The target is a SnoaL-like domain-containing protein from Pseudomonadota.

Target sequence: MSDAVTDYDHLLRSNLNRVFNERDPAKREAAIAELFVETPVMFEPTDIVQGRDAISQVAGQLLQKFGADFAFVPIATAVGHHGLARLAWQAGPRGGPVAVTGADVAEIVDGRIARLWVLLDPPT

Starting nanobody, numbered sequentially along its chain: EVQLVESGGGLVQPGRSLTLSCAASGFNLIHTIIGWYRQAPGKQRELVAAILNGGILYADSVKGRFTISRDNAKNSIYLQMNSLRPEDTALYYCAALPFFGSKDYWGQGTQVTVSS

Predicted starting complex, target first:
């Protein structure tokens, strides 16, 4: 176990900003090594993404698909306890329309993300 | 299976208008961004316009000249292109791009050529 108290908000916000908003693959991969366990799993609505490299590829492809201004933005402080945390977010071009809203739900082991569920809100 | 079929391309003079249409079928696409991309010869494919859950996004190069719209009754997406310029010459693709998970869907493209 690392520290006795996990700062869930910092961890999940760092994932958004340093992984899913990071367009430089080298910086993104370094952040993944810091923030995720060695064998993480990310659960998407229709797919399972296994491993650090696959998570990096998904993040990069998503950012490339939707243009240079596309970003994830937290819309509330994360809440968590006992190694489970949730962060609500919205995504779309910065300063533009919201494309989607959702939440990350993470299982955290020794201060790192072990499993990550990406939950998408229904369209309004 | 999702299928996207573009139409309405052609040869037009600068300053004129053209409307592209995209017929979509197989529509069970949740959390999908739908829009138009274009690819000029020797260049990479670029976003032109997209319909997002919260609104519409346009590339800076087409703002004020192009309008994207959707007719749900006809399952169709349109791109109204006004004040066309030679640099708008490209193969225009209709696309349905899921936000997470599923594969991307692309039409075959419709050619727009703007020249005197």
């Amino acid at each position: 176990m690392s520290d006795a108290v996990t700062d869930y908000d910092h961890l999940l916000r760092s994932n958004l900003n340093r992984v899913f908003n990071e367009r430089d693959p080298a910086k993104r991969e370094a952040a993944i090594a810091e923030l995720f366990v060695e064998t993480p799993v990310m659960f998407e609505p229709t797919d399972i993404v296994q491993g650090r490299d696959a998570i990096s590829q998904v993040a990069g492809q998503l950012l490339q698909k939707f243009g240079a201004d596309f970003a994830f933005v937290p819309i509330a402080t994360a809440v968590g306890h006992h190694g489970l945390a949730r962060l609500a977010w919205q995504a779309g071009p910065r300063g533009g329309p919201v494309a989607v809203t959702g939440a990350d739900v993470a299982e955290i082991v020794d201060g790192r993300i072990a499993r990550l569920w990406v939950l998408l809100d229904p369209p309004t | 299976e999702v299928q996207l079929v573009e139409s309405g391309g052609g040869l037009v003079q600068p300053g004129r208008s053209l409307t592209l249409s995209c017929a979509a079928s197989g529509f069970n696409l949740i959390h999908t961004i739908i829009g138009w991309y274009r690819q000029a010869p020797g260049k990479q494919r670029e976003l032109v316009a997209a319909i997002l859950n919260g609104g519409i996004l346009y590339a800076d190069s087409v703002k004020g000249r192009f309008t994207i719209s959707r007719d749900n009754a006809k399952n169709s997406i349109y791109l109204q292109m006004n004040s066309l310029r030679p640099e708008d010459t490209a193969l225009y693709y209709c696309a349905a791009l899921p936000f997470f998970g599923s594969k991307d869907y692309w039409g075959q493209g419709t050619q727009v050529t703007v020249s005197s």

Every structure and every effect on binding described here comes from computation, not from an experiment.

The first step is Ile56Phe in the binder's CDR2, and this mutant should bind the target about as well as the parent, meaning the best design so far. Isoleucine only grazes target Pro97, and phenylalanine does the same. The ring apparently finds no extra surface to cover, so Ile56 stays.

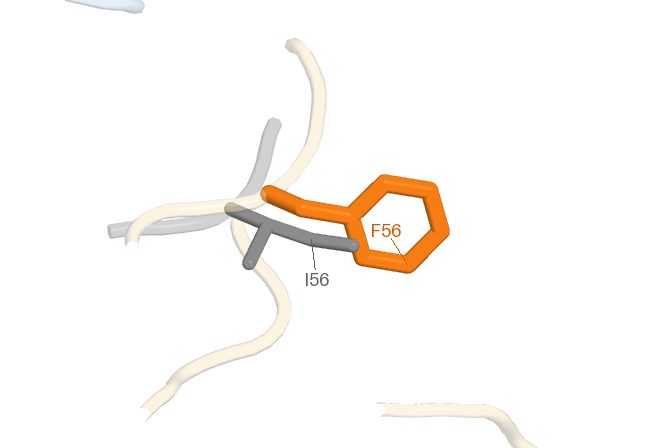
Ile56Phe, with the old side chain gray and the new one orange; target residues, blue in other close-ups, are too distant to be drawn. These views use one predicted model apiece and draw its polar contacts as dashes; some don't hold up in repeat predictions, and the text doesn't count them.

Leu97Pro, in CDR3, pushes predicted binding downward. Leucine rests against target Lys65, which proline hardly reaches. Binder Tyr37 also loses its hydrogen bond to the Lys65 backbone, and binder His31 lets go of target Leu120 and Asp121, although binder Asn53 gains contacts. Proline's short, rigid ring probably both uncovers the lysine and disturbs the loop. Leu97 is retained.

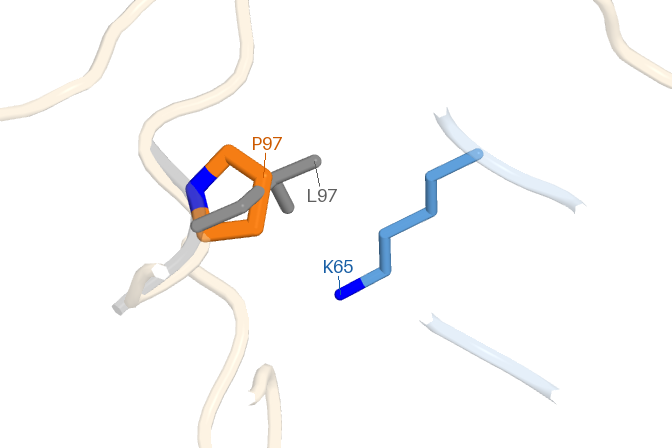
Leu97Pro beside target Lys65, with the old binder laid onto the new pose.

With Phe99Leu, also in CDR3, modelled binding stays roughly put. Phenylalanine sits among target Leu62, Phe66, Phe70, Phe72, Val100 and Leu120, a strongly hydrophobic patch. Leucine gives up Phe70 and Phe72 but keeps the rest, while contacts in CDR1 and CDR2 rearrange. This suggests that a sizeable nonpolar side chain can serve here without being aromatic. The parent is unchanged.

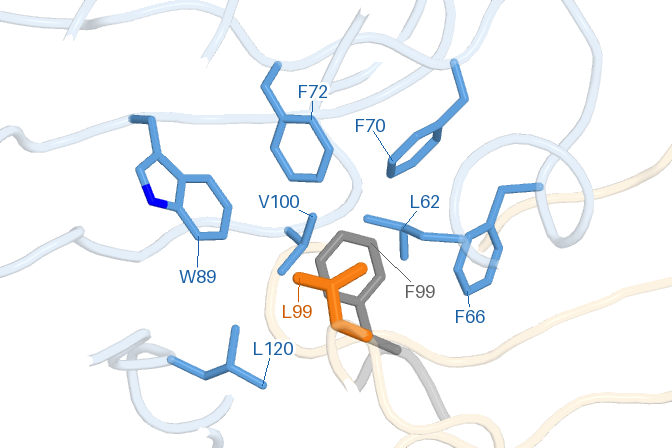
Phe99Leu among target Leu62, Phe66, Phe70, Phe72, Trp89, Val100 and Leu120.

Against the target, the Leu52Met form is expected to perform on a par with the parent. This CDR2 leucine lies against target Pro97 and Ala99, whereas methionine keeps only Ala99. The two side chains are similar in size and hydrophobicity, which may be why the exchange matters little. Leu52 remains.

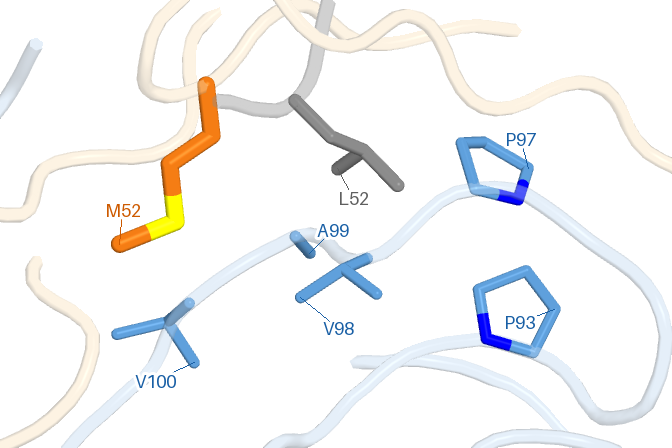
Leu52Met near target Pro93, Pro97, Val98, Ala99 and Val100.

Next comes Ser102Leu in CDR3: predicted binding goes up. Serine has no lasting contact with the target, but leucine reaches target Gln57, Val58 and Gln61. It plausibly buries the helical valine and the carbon stretches of the glutamines, surface that a small polar residue leaves unused.

Other contacts move too. Binder Leu52 gains target Phe66, and binder Asn53 trades target Pro123 for Val100 and the Thr101 backbone. Binder His31 loses its bond to target Asp121, and binder Phe100 leaves target Leu120. The design with Leu102 becomes the parent.

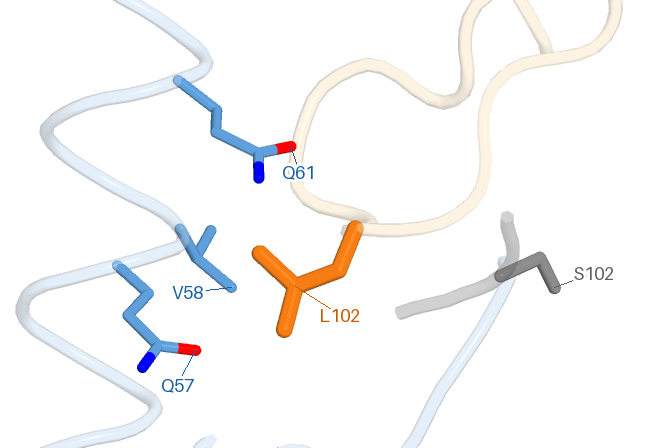
Ser102Leu beside target Gln57, Val58 and Gln61, with the old binder laid onto the new pose.

The Ile33Met mutant, altered in CDR1, should bind less avidly than this new parent. Either side chain meets target Phe66, so the direct contact does not explain the drop. However, binder Leu47 and Leu52 both lose Phe66, hinting that compact, branched isoleucine lets its neighbours gather around the ring better than the longer methionine does. Ile33 stays.

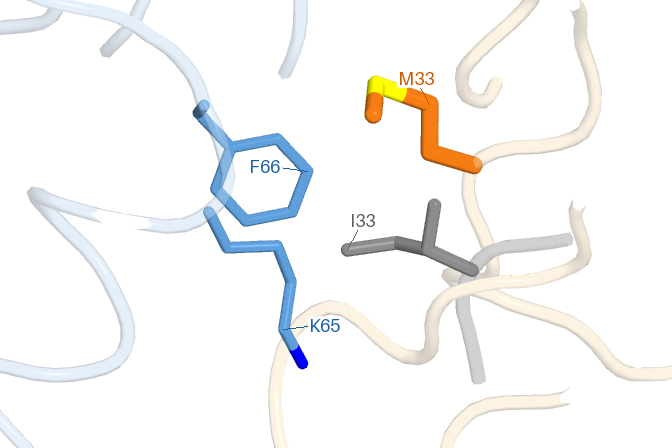
Ile33Met beside target Lys65 and Phe66.

Gly55Ala, in CDR2, pushes computed binding upward. Glycine makes a backbone-to-backbone hydrogen bond with target Ala99, while alanine instead nestles against target Pro97 and Ala99. The pose shifts as well: binder His31 regains the backbone of target Asp121, binder Leu47 and Leu52 reach target Gly67 and Phe70 respectively, and binder Asn53 releases target Val100, Thr101 and Asp121. A methyl group suits this small nonpolar surface, though the benefit may also come from the new seating. Ala55 joins Leu102 in the parent.

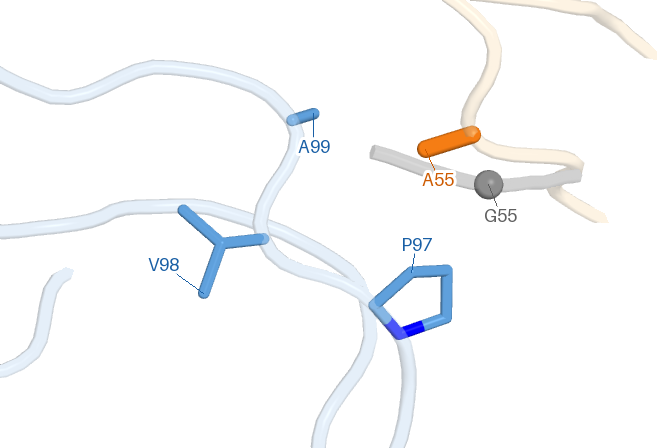
Gly55Ala near target Pro97, Val98 and Ala99, with the old binder laid onto the new pose.

What happens with Asn53Trp, in the same loop, is that predicted binding falls steeply. Asparagine now hydrogen-bonds to the backbone of target Ala99 and touches target Pro123. Tryptophan keeps Pro123 and adds target Val100, but forfeits the bond, and binder His31 loses Pro123. Added hydrophobic bulk seems a poor substitute for a small amide that satisfies a backbone polar group. The replacement is dropped.

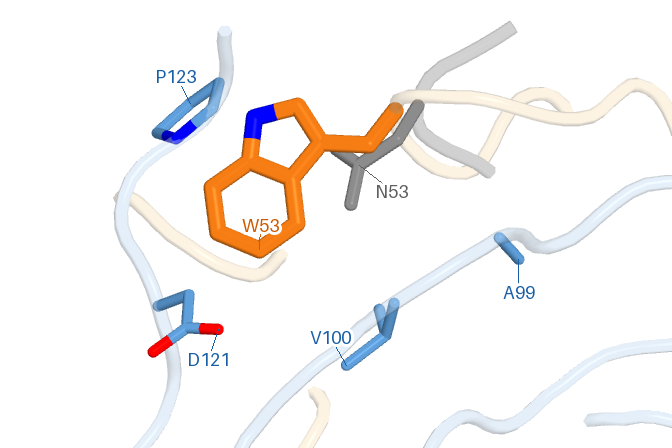
Asn53Trp among target Ala99, Val100, Asp121 and Pro123.

The His31Trp form, changed in CDR1, is expected to perform worse than the parent. Histidine contacts target Leu120 and Pro123 and hydrogen-bonds to the backbone of target Asp121. Tryptophan spreads onto target Pro122 as well but lacks that bond, and binder Leu52 and Phe99 lose target Phe66 and Leu62 respectively. The larger ring probably costs more in polar fit and surrounding packing than it earns in coverage. His31 is kept.

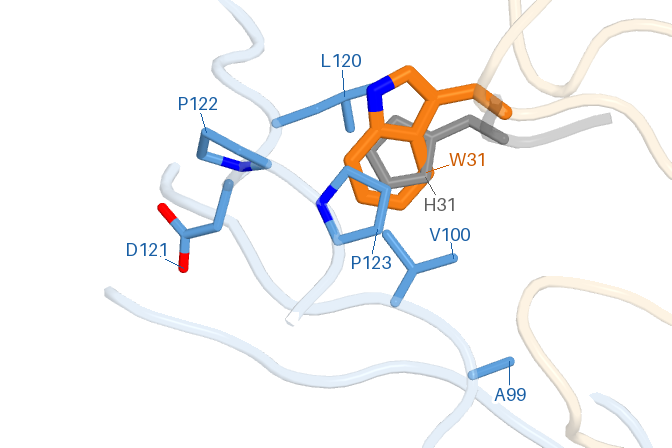
His31Trp near target Leu120, Asp121, Pro122 and Pro123.

For Ile30Val, next door in CDR1, modelled binding stays about level. Both side chains lean on target Pro123, so the extra carbon of isoleucine appears dispensable. The parent keeps Ile30.

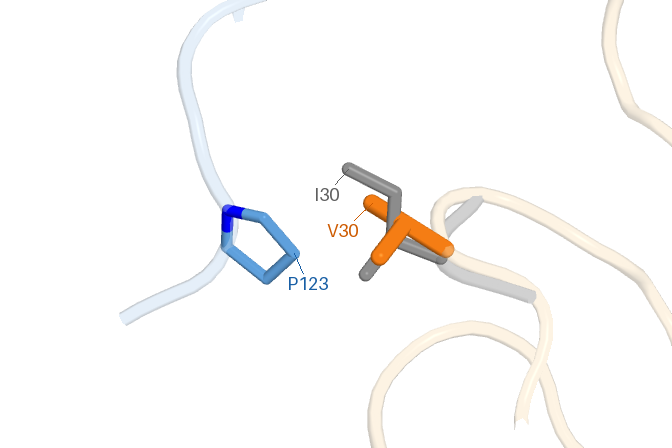
Ile30Val beside target Pro123.

The Leu97Gln mutant should bind far less avidly than the parent. Glutamine still lies along target Lys65, as leucine does, but elsewhere binder Leu47 loses target Gly67, binder Leu57 loses target Phe70, and a salt bridge between binder Lys63 and target Asp69 disappears. The local contact alone does not account for so large a drop. Taken with the proline result, it suggests that this position needs both reach and nonpolar character to cover the lysine's carbon chain. Leu97 stays.

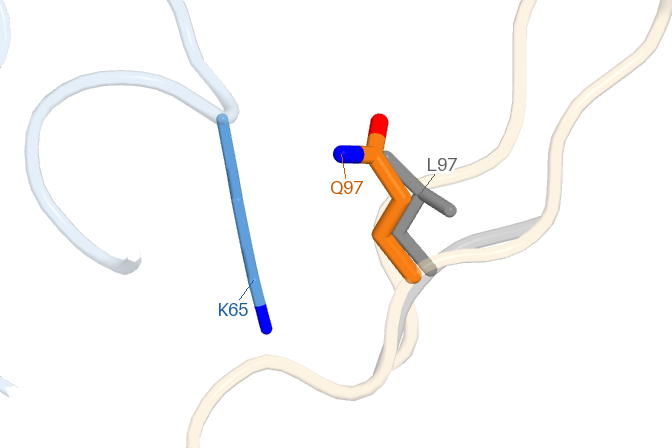
Leu97Gln beside target Lys65.

Asn28Ser, in CDR1, basically leaves predicted binding where it is. Neither residue engages the target steadily, so exchanging one small polar side chain for another has little to act on. The replacement is not carried forward.

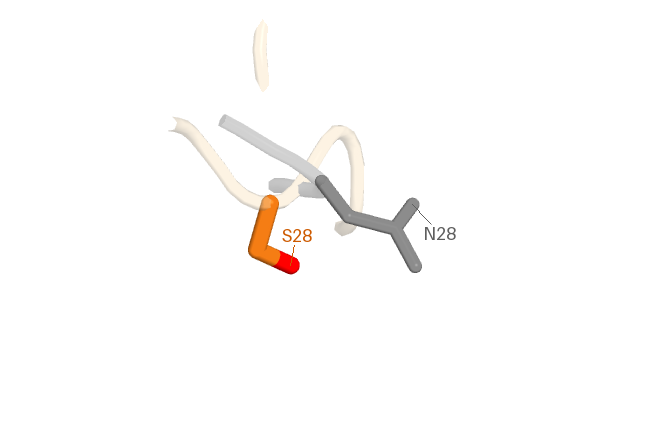
Asn28Ser, with no target residue near enough to be drawn.

With Asn53Tyr, computed binding goes down sharply. Like tryptophan, tyrosine settles against target Val100 and Pro123 but loses asparagine's hydrogen bond to the backbone of target Ala99. Binder His31 also loses its hold on target Asp121 and Pro123. Both aromatic replacements thus point to a site that prefers a compact hydrogen-bonding residue and has little room for a ring. Asn53 remains.

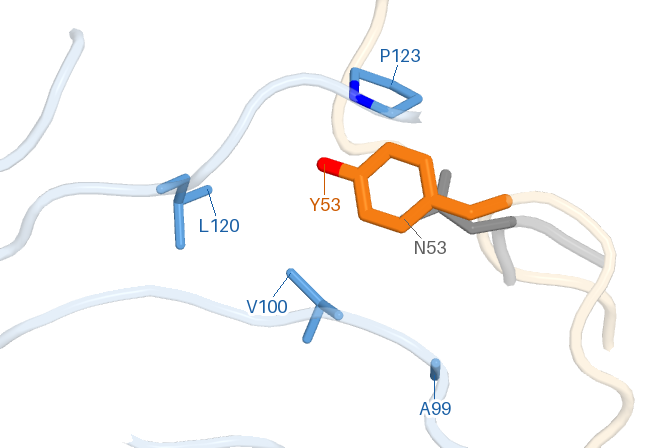
Asn53Tyr among target Ala99, Val100, Leu120 and Pro123.

Against the target, the Asp104Trp form is predicted to perform far worse than the parent. This CDR3 aspartate forms a salt bridge with target Lys65. With tryptophan, the binder cannot be placed reliably, so there are no new contacts to interpret. Losing the negative charge is a likely cause, although the added bulk could also contribute. Asp104 is retained.

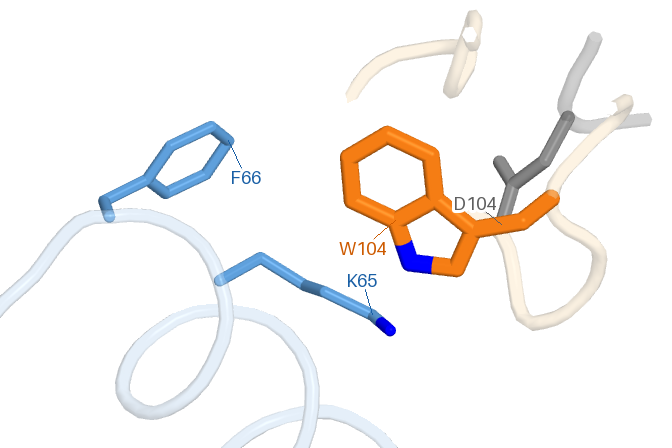
Asp104Trp near target Lys65 and Phe66.

Ile56Phe now returns, on the parent carrying Ala55 and Leu102: expected binding stays much the same. Isoleucine skims target Pro93 and Pro97, and phenylalanine skims only Pro93. Binder Leu47 and Leu52 lose target Phe66, and binder Phe99 loses target Leu62, without evident cost. Similar losses accompany Ile33Met and His31Trp, so they are at best a partial explanation of those results. Ile56 stays.

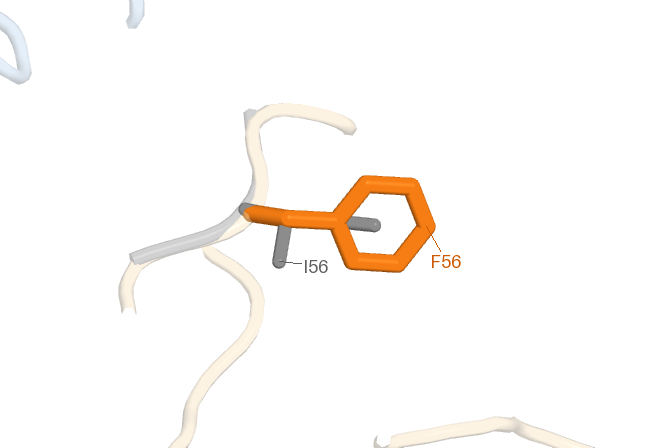
Ile56Phe on the later parent, with no target residue near enough to be drawn.

The Leu57Val mutant, changed in CDR2, should bind more avidly than the parent. Leucine contacts target Phe66, Phe70 and Pro93, and the shorter valine gives up Phe70. Meanwhile binder Ala50 and Ala55 come against Phe66, although binder Leu47 leaves target Phe66 and Gly67, and binder Tyr37 no longer presses against target Lys65. Trimming the side chain may let CDR2 close more snugly around Phe66. Val57 enters the parent.

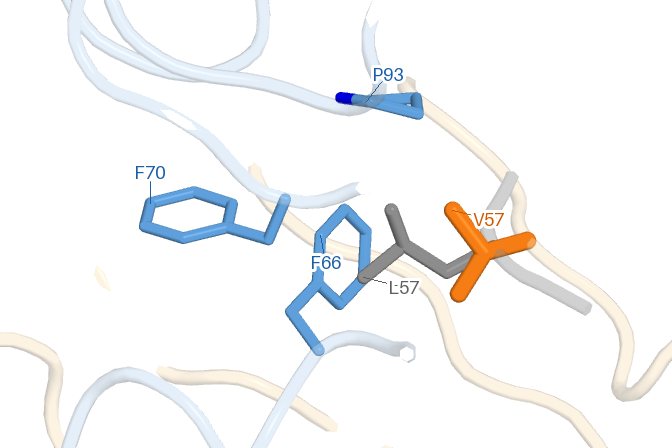
Leu57Val among target Phe66, Phe70 and Pro93.

Phe100Gly, in CDR3, pushes predicted binding downward. Phenylalanine fills a space lined by target Phe20, Glu44, Val58, Leu62, Phe72 and Val118. Glycine makes only glancing contacts, with target Glu44, Val58 and Leu62 among others. The pose shifts, binder Ile30 and His31 lose target Pro123, and His31 loses its bond to target Asp121. Removing the ring probably empties a largely hydrophobic pocket and loosens the loop. Phe100 is kept.

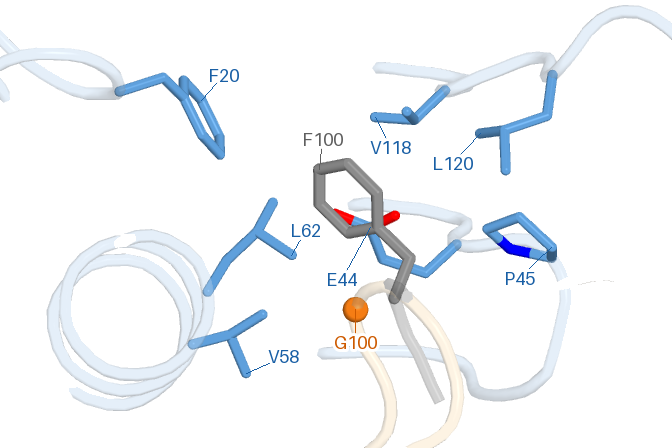
Phe100Gly among target Phe20, Glu44, Pro45, Val58, Leu62, Val118 and Leu120.

The best design overall carries Gly55Ala, Leu57Val and Ser102Leu. It is predicted to bind far better than the starting nanobody, and its interface is modelled with confidence.

Final sequence: EVQLVESGGGLVQPGRSLTLSCAASGFNLIHTIIGWYRQAPGKQRELVAAILNGAIVYADSVKGRFTISRDNAKNSIYLQMNSLRPEDTALYYCAALPFFGLKDYWGQGTQVTVSS

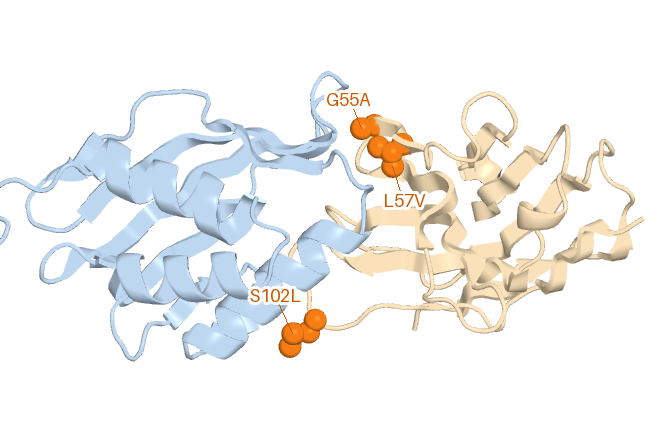
The final complex, with the target pale blue, the binder pale orange and the side chains that differ from the start as orange spheres.

The predictions favor a binder whose CDR3 fills the hydrophobic region around target Leu62 and Phe72, with phenylalanine at 100 and phenylalanine or leucine at 99. Leucine is preferred to serine at 102, although its partner changes, ending as target Asp47. Target Lys65 is best met by nonpolar Leu97 and negatively charged Asp104, with hydrogen bonds from binder Tyr37 and the backbone of binder Pro98. Around target Phe66, compact nonpolar side chains are favored: Ile33, Ala55 and Val57. Binder positions 31 and 53 call for modestly sized hydrogen-bonding residues, histidine and asparagine, facing the target backbone at Asp121 and Ala99.

The replacements tried at binder positions 28, 30, 52 and 56 make little predicted difference. The predictions argue against bulky aromatics in place of His31 or Asn53, methionine at 33, proline or glutamine at 97, removing the ring at 100, and trading the charge at 104 for tryptophan.